The starting design is a 78-residue minibinder set against a bacterial deoxygluconate dehydrogenase.

Target sequence: MFSYLGGQWSPAYSATKHALAGFTKAYCDELGQYNIQVNGIAPGYYATDITLATRSNPETNQRVLDHIPANRWGDTQDLMGAAVFLASPASNYVNGHLLVVDGGYLVR

Starting binder: HKSLVQQIIEFLIESGKMDRETFELFKKLLREHGLVLEKLEKLVTVKEGNTTRIILYLIINGEPVYLFIRITEKEEHQ

The binder's third strand pairs with the target's sheet, with backbone hydrogen bonds from binder Y66, F68, R70 and T72 to target I41, N39, Q37 and N35, respectively. Alongside, two binder helices and a loop cover the target helix carrying A19, L20, F23 and Y27. The structures and all effects on binding are computed, so treat them as plausible guesses rather than measurements.

## Variant 1: L30->M

With L30->M in the binder's second helix, predicted binding is essentially unchanged. Leucine and methionine both rest against target F23, and their similar size and hydrophobicity probably make them interchangeable here. The starting design remains the running best.

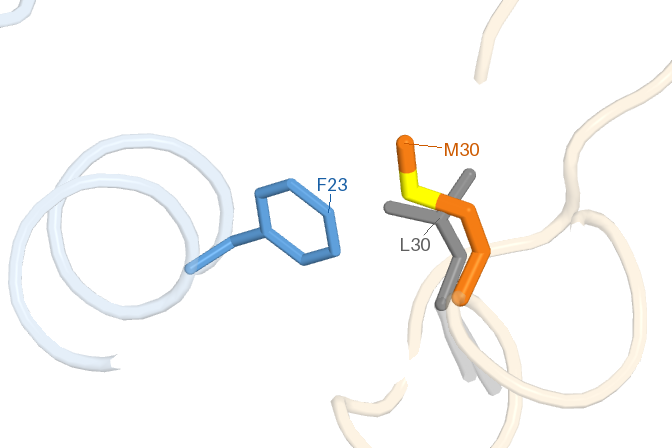
L30->M beside target F23, with the old side chain in gray, the new one in orange and the target in blue. Here and below, any dashes link polar atoms that lie close in one sampled model; some don't hold up in repeat predictions, and the text doesn't count them.

## Variant 2: E63->K

E63->K, on the third strand, is predicted to destabilize the complex. The glutamate forms a salt bridge with target K17. Lysine keeps a contact with target Y13 but loses that pairing and puts like charges near each other, which likely explains the loss. Glutamate stays.

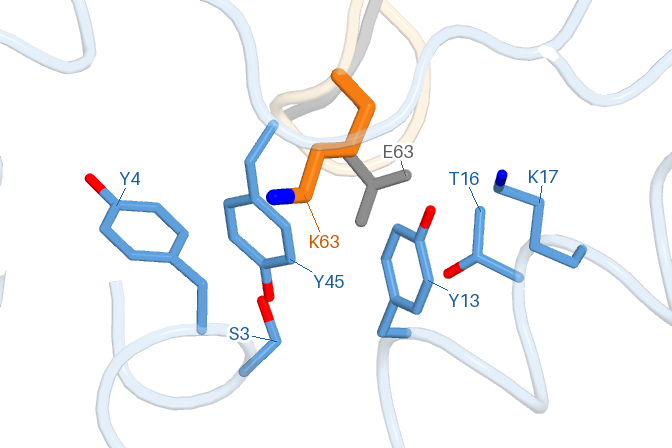
E63->K with nearby target residues, including Y13, T16 and K17.

## Variant 3: R53->A

Predicted affinity rises with R53->A on the second strand. Arginine touches target A87 and S88 and hydrogen-bonds to the A87 backbone, whereas alanine only touches A87. However, binder R70 now bonds to that backbone in place of target S91's, and binder Y66 reaches target L79. Removing a long side chain may let its neighbors settle more comfortably. This becomes the running best.

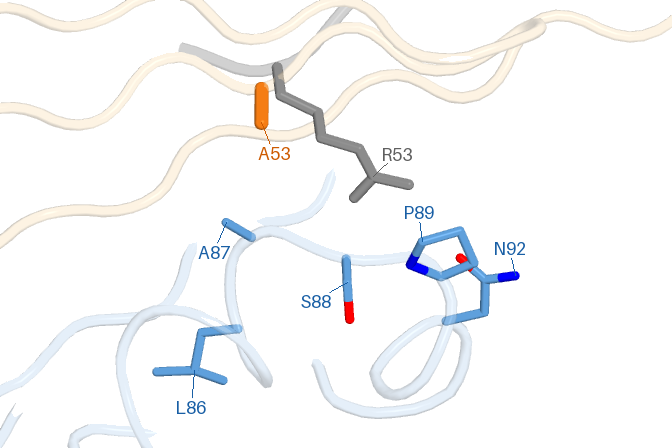
R53->A near target L86, A87, S88, P89 and N92.

## Variant 4: A53->F

The A53->F variant is predicted to bind more weakly. Phenylalanine still touches only target A87, while binder R70 shifts its hydrogen bond from the target's A87 backbone to that of L86, and binder Y66 loses its packing against target I41 and L79. Alanine outperforms both arginine and phenylalanine, suggesting that room is limited, and it is retained.

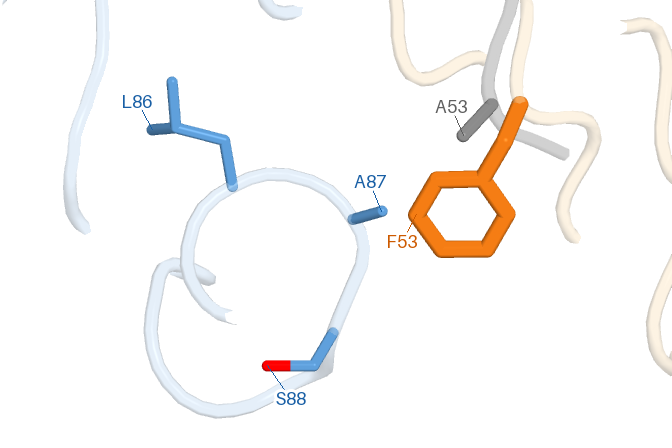
A53->F beside target L86, A87 and S88.

## Variant 5: I71->L

I71->L, on the third strand, makes little difference to predicted affinity. Either isomer lies against target I36, so this hydrophobic contact seems indifferent to where the side chain branches. The mutation is not carried forward.

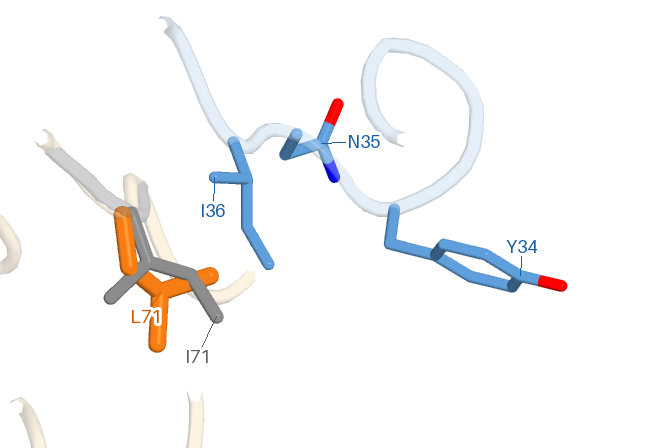
I71->L with target Y34, N35 and I36.

## Variant 6: L35->H

Predicted binding is greatly reduced by L35->H, in the loop after the binder's second helix. Leucine covers target A19, L20 and F23, while histidine finds no lasting partner. The binder also shifts: its S3, V5 and Q6 lose contacts, and its T22 and L25 move onto the target. A polar ring probably suits this greasy patch too poorly to hold the original placement. Leucine stays.

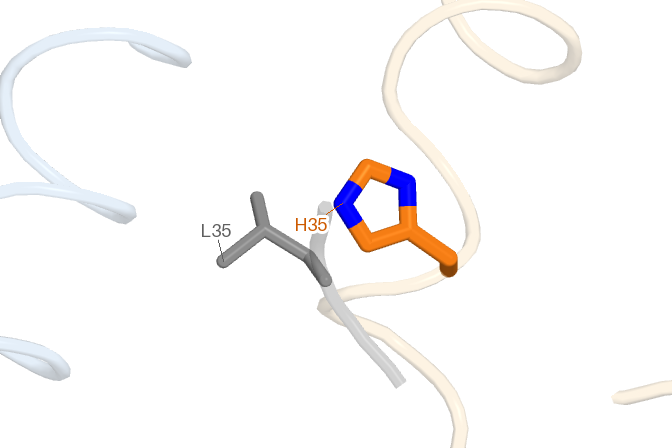
L35->H with the old binder overlaid on the new pose and no target residue near enough to draw.

## Variant 7: F68->Y

F68->Y, on the third strand, lowers predicted affinity. Both rings contact target I41, A83, L86 and A87, and the backbone bond to target N39 persists. Nearby, binder A53 loses touch with target A87, and binder R70 loses its hydrogen bond there. The extra hydroxyl may be awkward to fit into this nonpolar pocket, and the mutation is dropped.

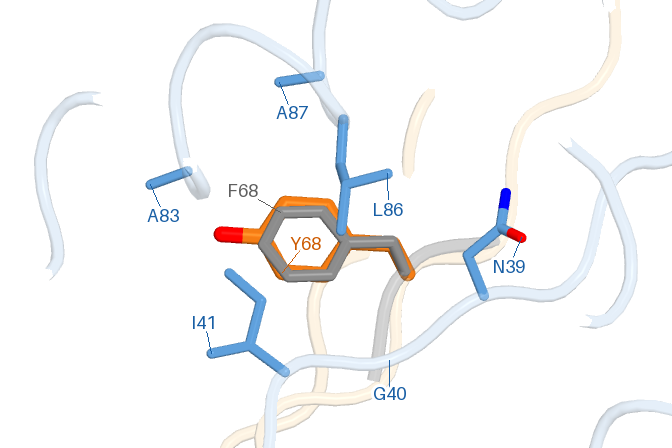
F68->Y among target I41, A83, L86 and A87.

## Variant 8: F68->L

F68->L, at the same position, is predicted to stabilize the complex. Leucine keeps all of phenylalanine's partners and adds target G40, while binder I60 and E63 gain contacts with target T16. A smaller aliphatic side chain plausibly fits the pocket better than either ring and lets the sheet sit closer. The running best now carries R53->A and F68->L.

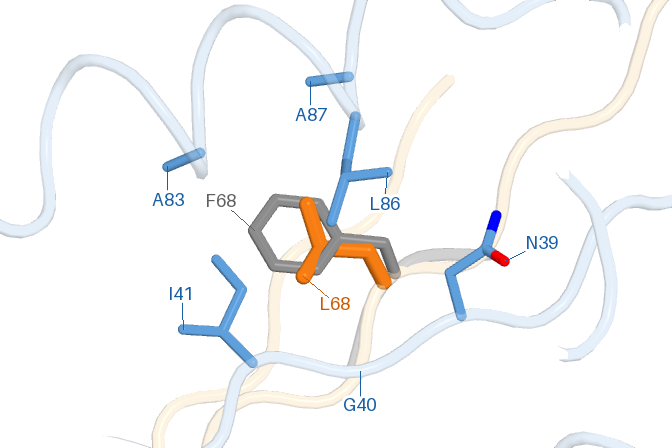
F68->L among target G40, I41, A83, L86 and A87.

## Variant 9: L30->Y

With L30->Y, the design is predicted to bind far worse. Tyrosine still meets target F23, but binder L35 loses its own contact with that ring, and binder N61 and E63 lose hydrogen bonds to target T16 and S14, respectively. Since methionine is tolerated here, the likely trouble is a rigid, bulky ring displacing its neighbors. Leucine is kept.

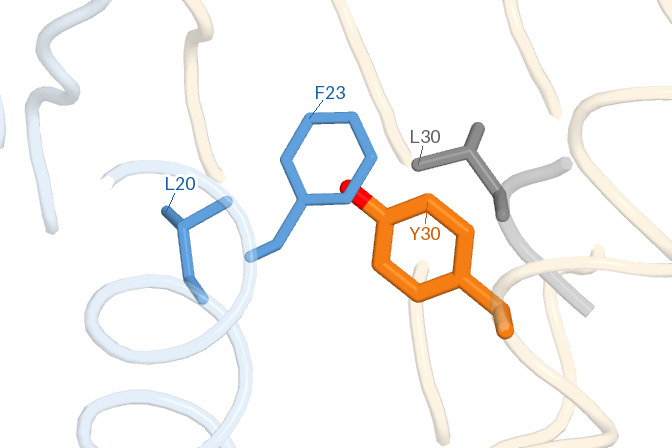
L30->Y next to target L20 and F23.

## Variant 10: E63->K

When E63->K is tried on the updated running best, predicted affinity falls. Here glutamate hydrogen-bonds to target S14 and T16 as well as pairing with target K17. Lysine gives all of this up for a contact with target Y13. The same result in two backgrounds supports a preference for negative charge, and E63 remains.

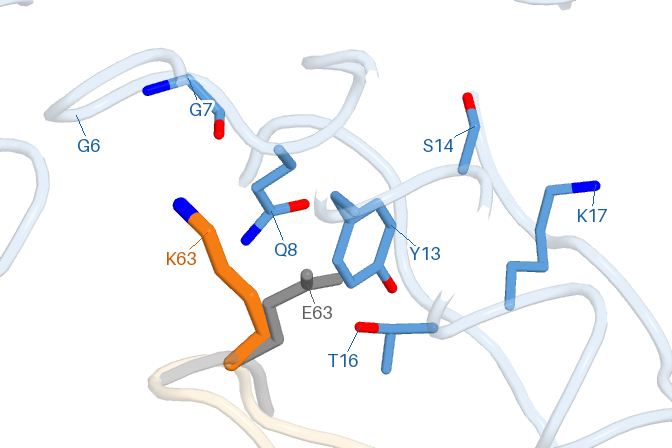
E63->K with target residues including Y13, S14, T16 and K17.

## Variant 11: R70->M

R70->M, on the third strand, leaves predicted binding about where it is. Methionine cannot make arginine's side-chain hydrogen bonds to target Q37, N92 and A87, but it preserves the backbone pairing with Q37 and still lies against target A87 and S88. Binder E48 and T51 also reach target P89. The lost bonds thus appear dispensable or compensated. The running best keeps arginine.

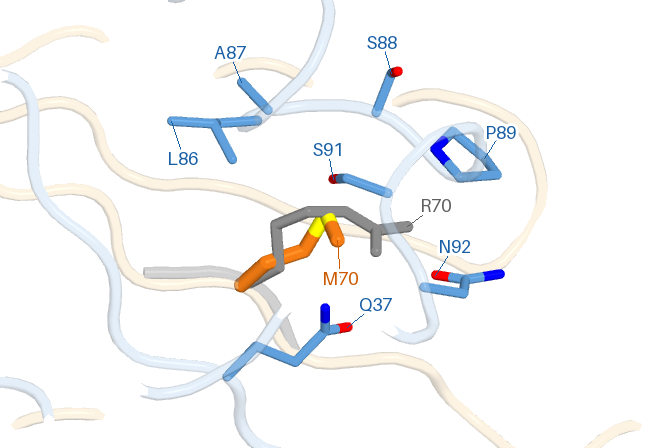
R70->M near target Q37, A87, S88, P89 and N92.

## Variant 12: I69->T

Weaker binding is predicted for I69->T. Isoleucine only grazes target I36 and Q37, and threonine is similarly peripheral, so direct contacts do not explain the result. The flanking binder residues do change: L68 loses target A83, and R70 loses its hydrogen bond to target A87. Isoleucine may help position the strand through packing within the binder, and it stays.

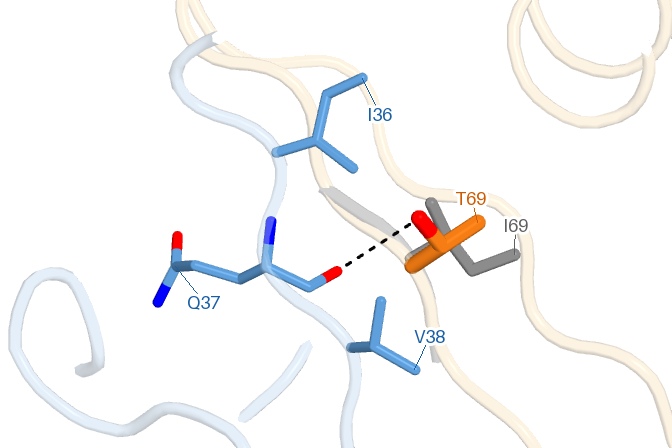
I69->T alongside target I36, Q37 and V38.

## Variant 13: L29->F

Predicted affinity falls sharply with L29->F in the second helix. Leucine spans target F23 and Y27, whereas phenylalanine touches only F23. Binder V5 also parts from target L31, and binder E63 loses its hydrogen bond to target T16. The larger ring probably cannot nestle between the two target aromatics, so the helices sit less well. The mutation is discarded.

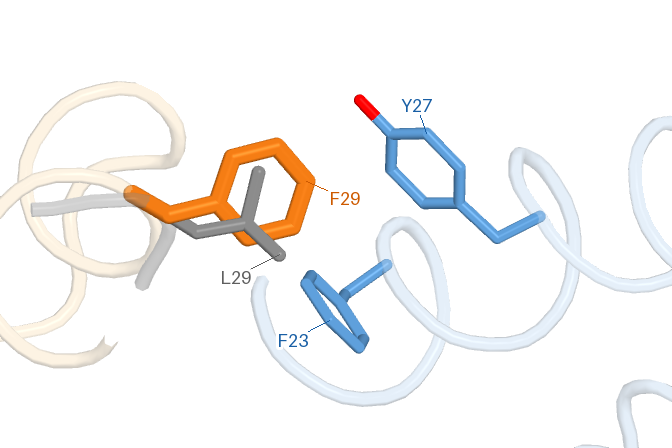
L29->F with target F23 and Y27.

## Variant 14: I71->L

Repeating I71->L, now with L68 in the binder, gives no appreciable change in predicted binding. Leucine retains target I36 and adds target N35, while binder R70 trades its hydrogen bond to target A87 for bonds to L86 and S91. These rearrangements seem to bring no net benefit, and isoleucine remains.

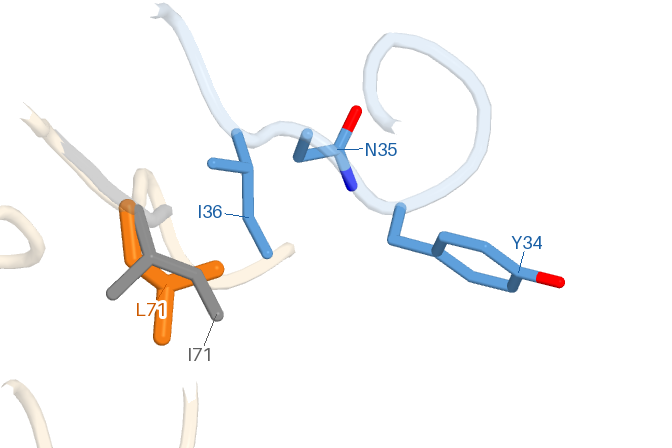
I71->L beside target Y34, N35 and I36.

## Variant 15: R70->I

R70->I is predicted to destabilize the complex severely. Isoleucine keeps the backbone pairing with target Q37 and touches target L86 and A87, but loses S88 and arginine's side-chain hydrogen bonds. Farther off, binder I60 and E63 lose contacts with target T16 and S14. Methionine lacks arginine's bonds too and is tolerated, so shape is the likelier cause: this site seems to need a long chain without a branch near the backbone. Arginine stays.

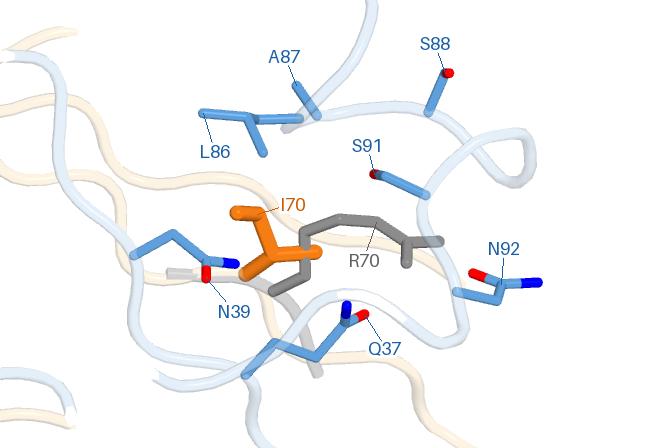
R70->I near target Q37, L86, A87, S88 and N92.

## Variant 16: L67->P

The L67->P variant is predicted to bind much more weakly. Leucine reaches from the third strand to target F23, while proline merely brushes target N39 and G40. Binder I60 and E63 also lose interactions around target T16. Proline lacks a backbone NH and restricts backbone geometry, so it probably distorts the pairing strand as well as removing a hydrophobic contact. It is not adopted.

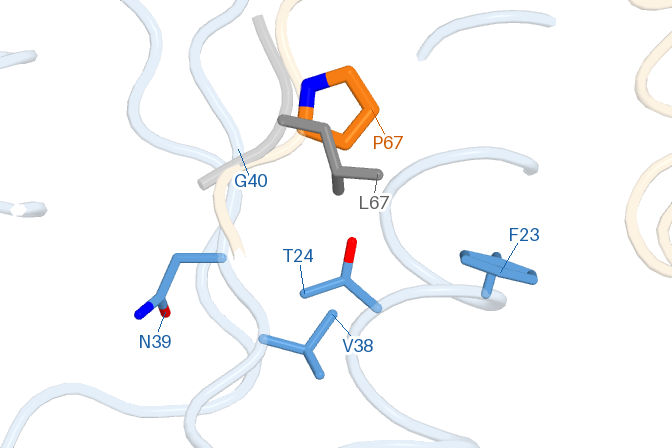
L67->P with target F23, T24, V38, N39 and G40.

## Variant 17: L35->V

L35->V brings a large drop in predicted affinity. Of leucine's target partners A19, L20 and F23, valine reaches only A19, and binder N61 and E63 each lose an interaction with target T16. Taken with the histidine result, this suggests that the position needs reach as well as hydrophobicity. Leucine is retained.

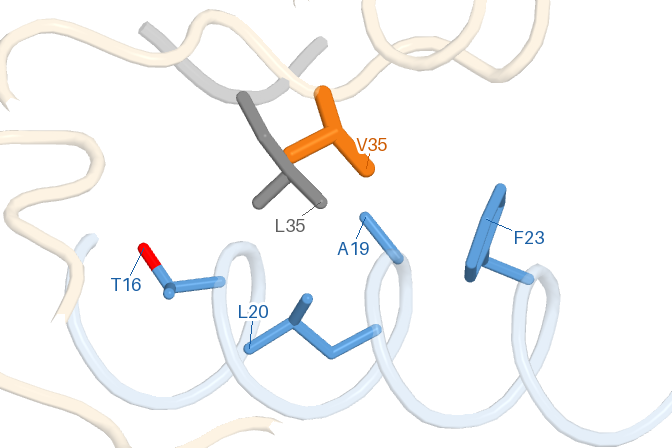
L35->V near target T16, A19, L20 and F23.

## What this target wants

The best design overall carries R53->A and F68->L and is predicted to bind far more tightly than the start, with a confidently modelled interface.

Final binder: HKSLVQQIIEFLIESGKMDRETFELFKKLLREHGLVLEKLEKLVTVKEGNTTAIILYLIINGEPVYLLIRITEKEEHQ

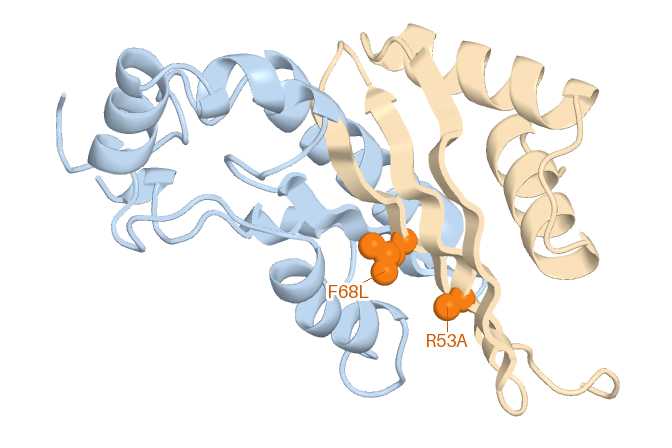
The whole final complex, with the target in pale blue, the binder in pale orange and the side chains from R53->A and F68->L as orange spheres.

The predictions favor a binder strand that extends the target's sheet along N35 to I41. Binder position 68 does best with leucine in the pocket formed by target I41, A83, L86 and A87, with a small alanine nearby at binder 53. Binder 70 takes a long chain such as arginine or methionine, 71 accepts isoleucine or leucine, and 69 prefers isoleucine to threonine.

Around target F23, the predictions favor leucines at binder 29, 30, 35 and 67, with methionine also acceptable at 30. At the polar end of that target helix, they favor glutamate at binder 63, facing target K17.

The binder changes they argue against are aromatic rings at 29, 30, 53 or 68, a polar or shorter side chain at 35, a positive charge at 63, branching next to the backbone at 70, and proline within the pairing strand.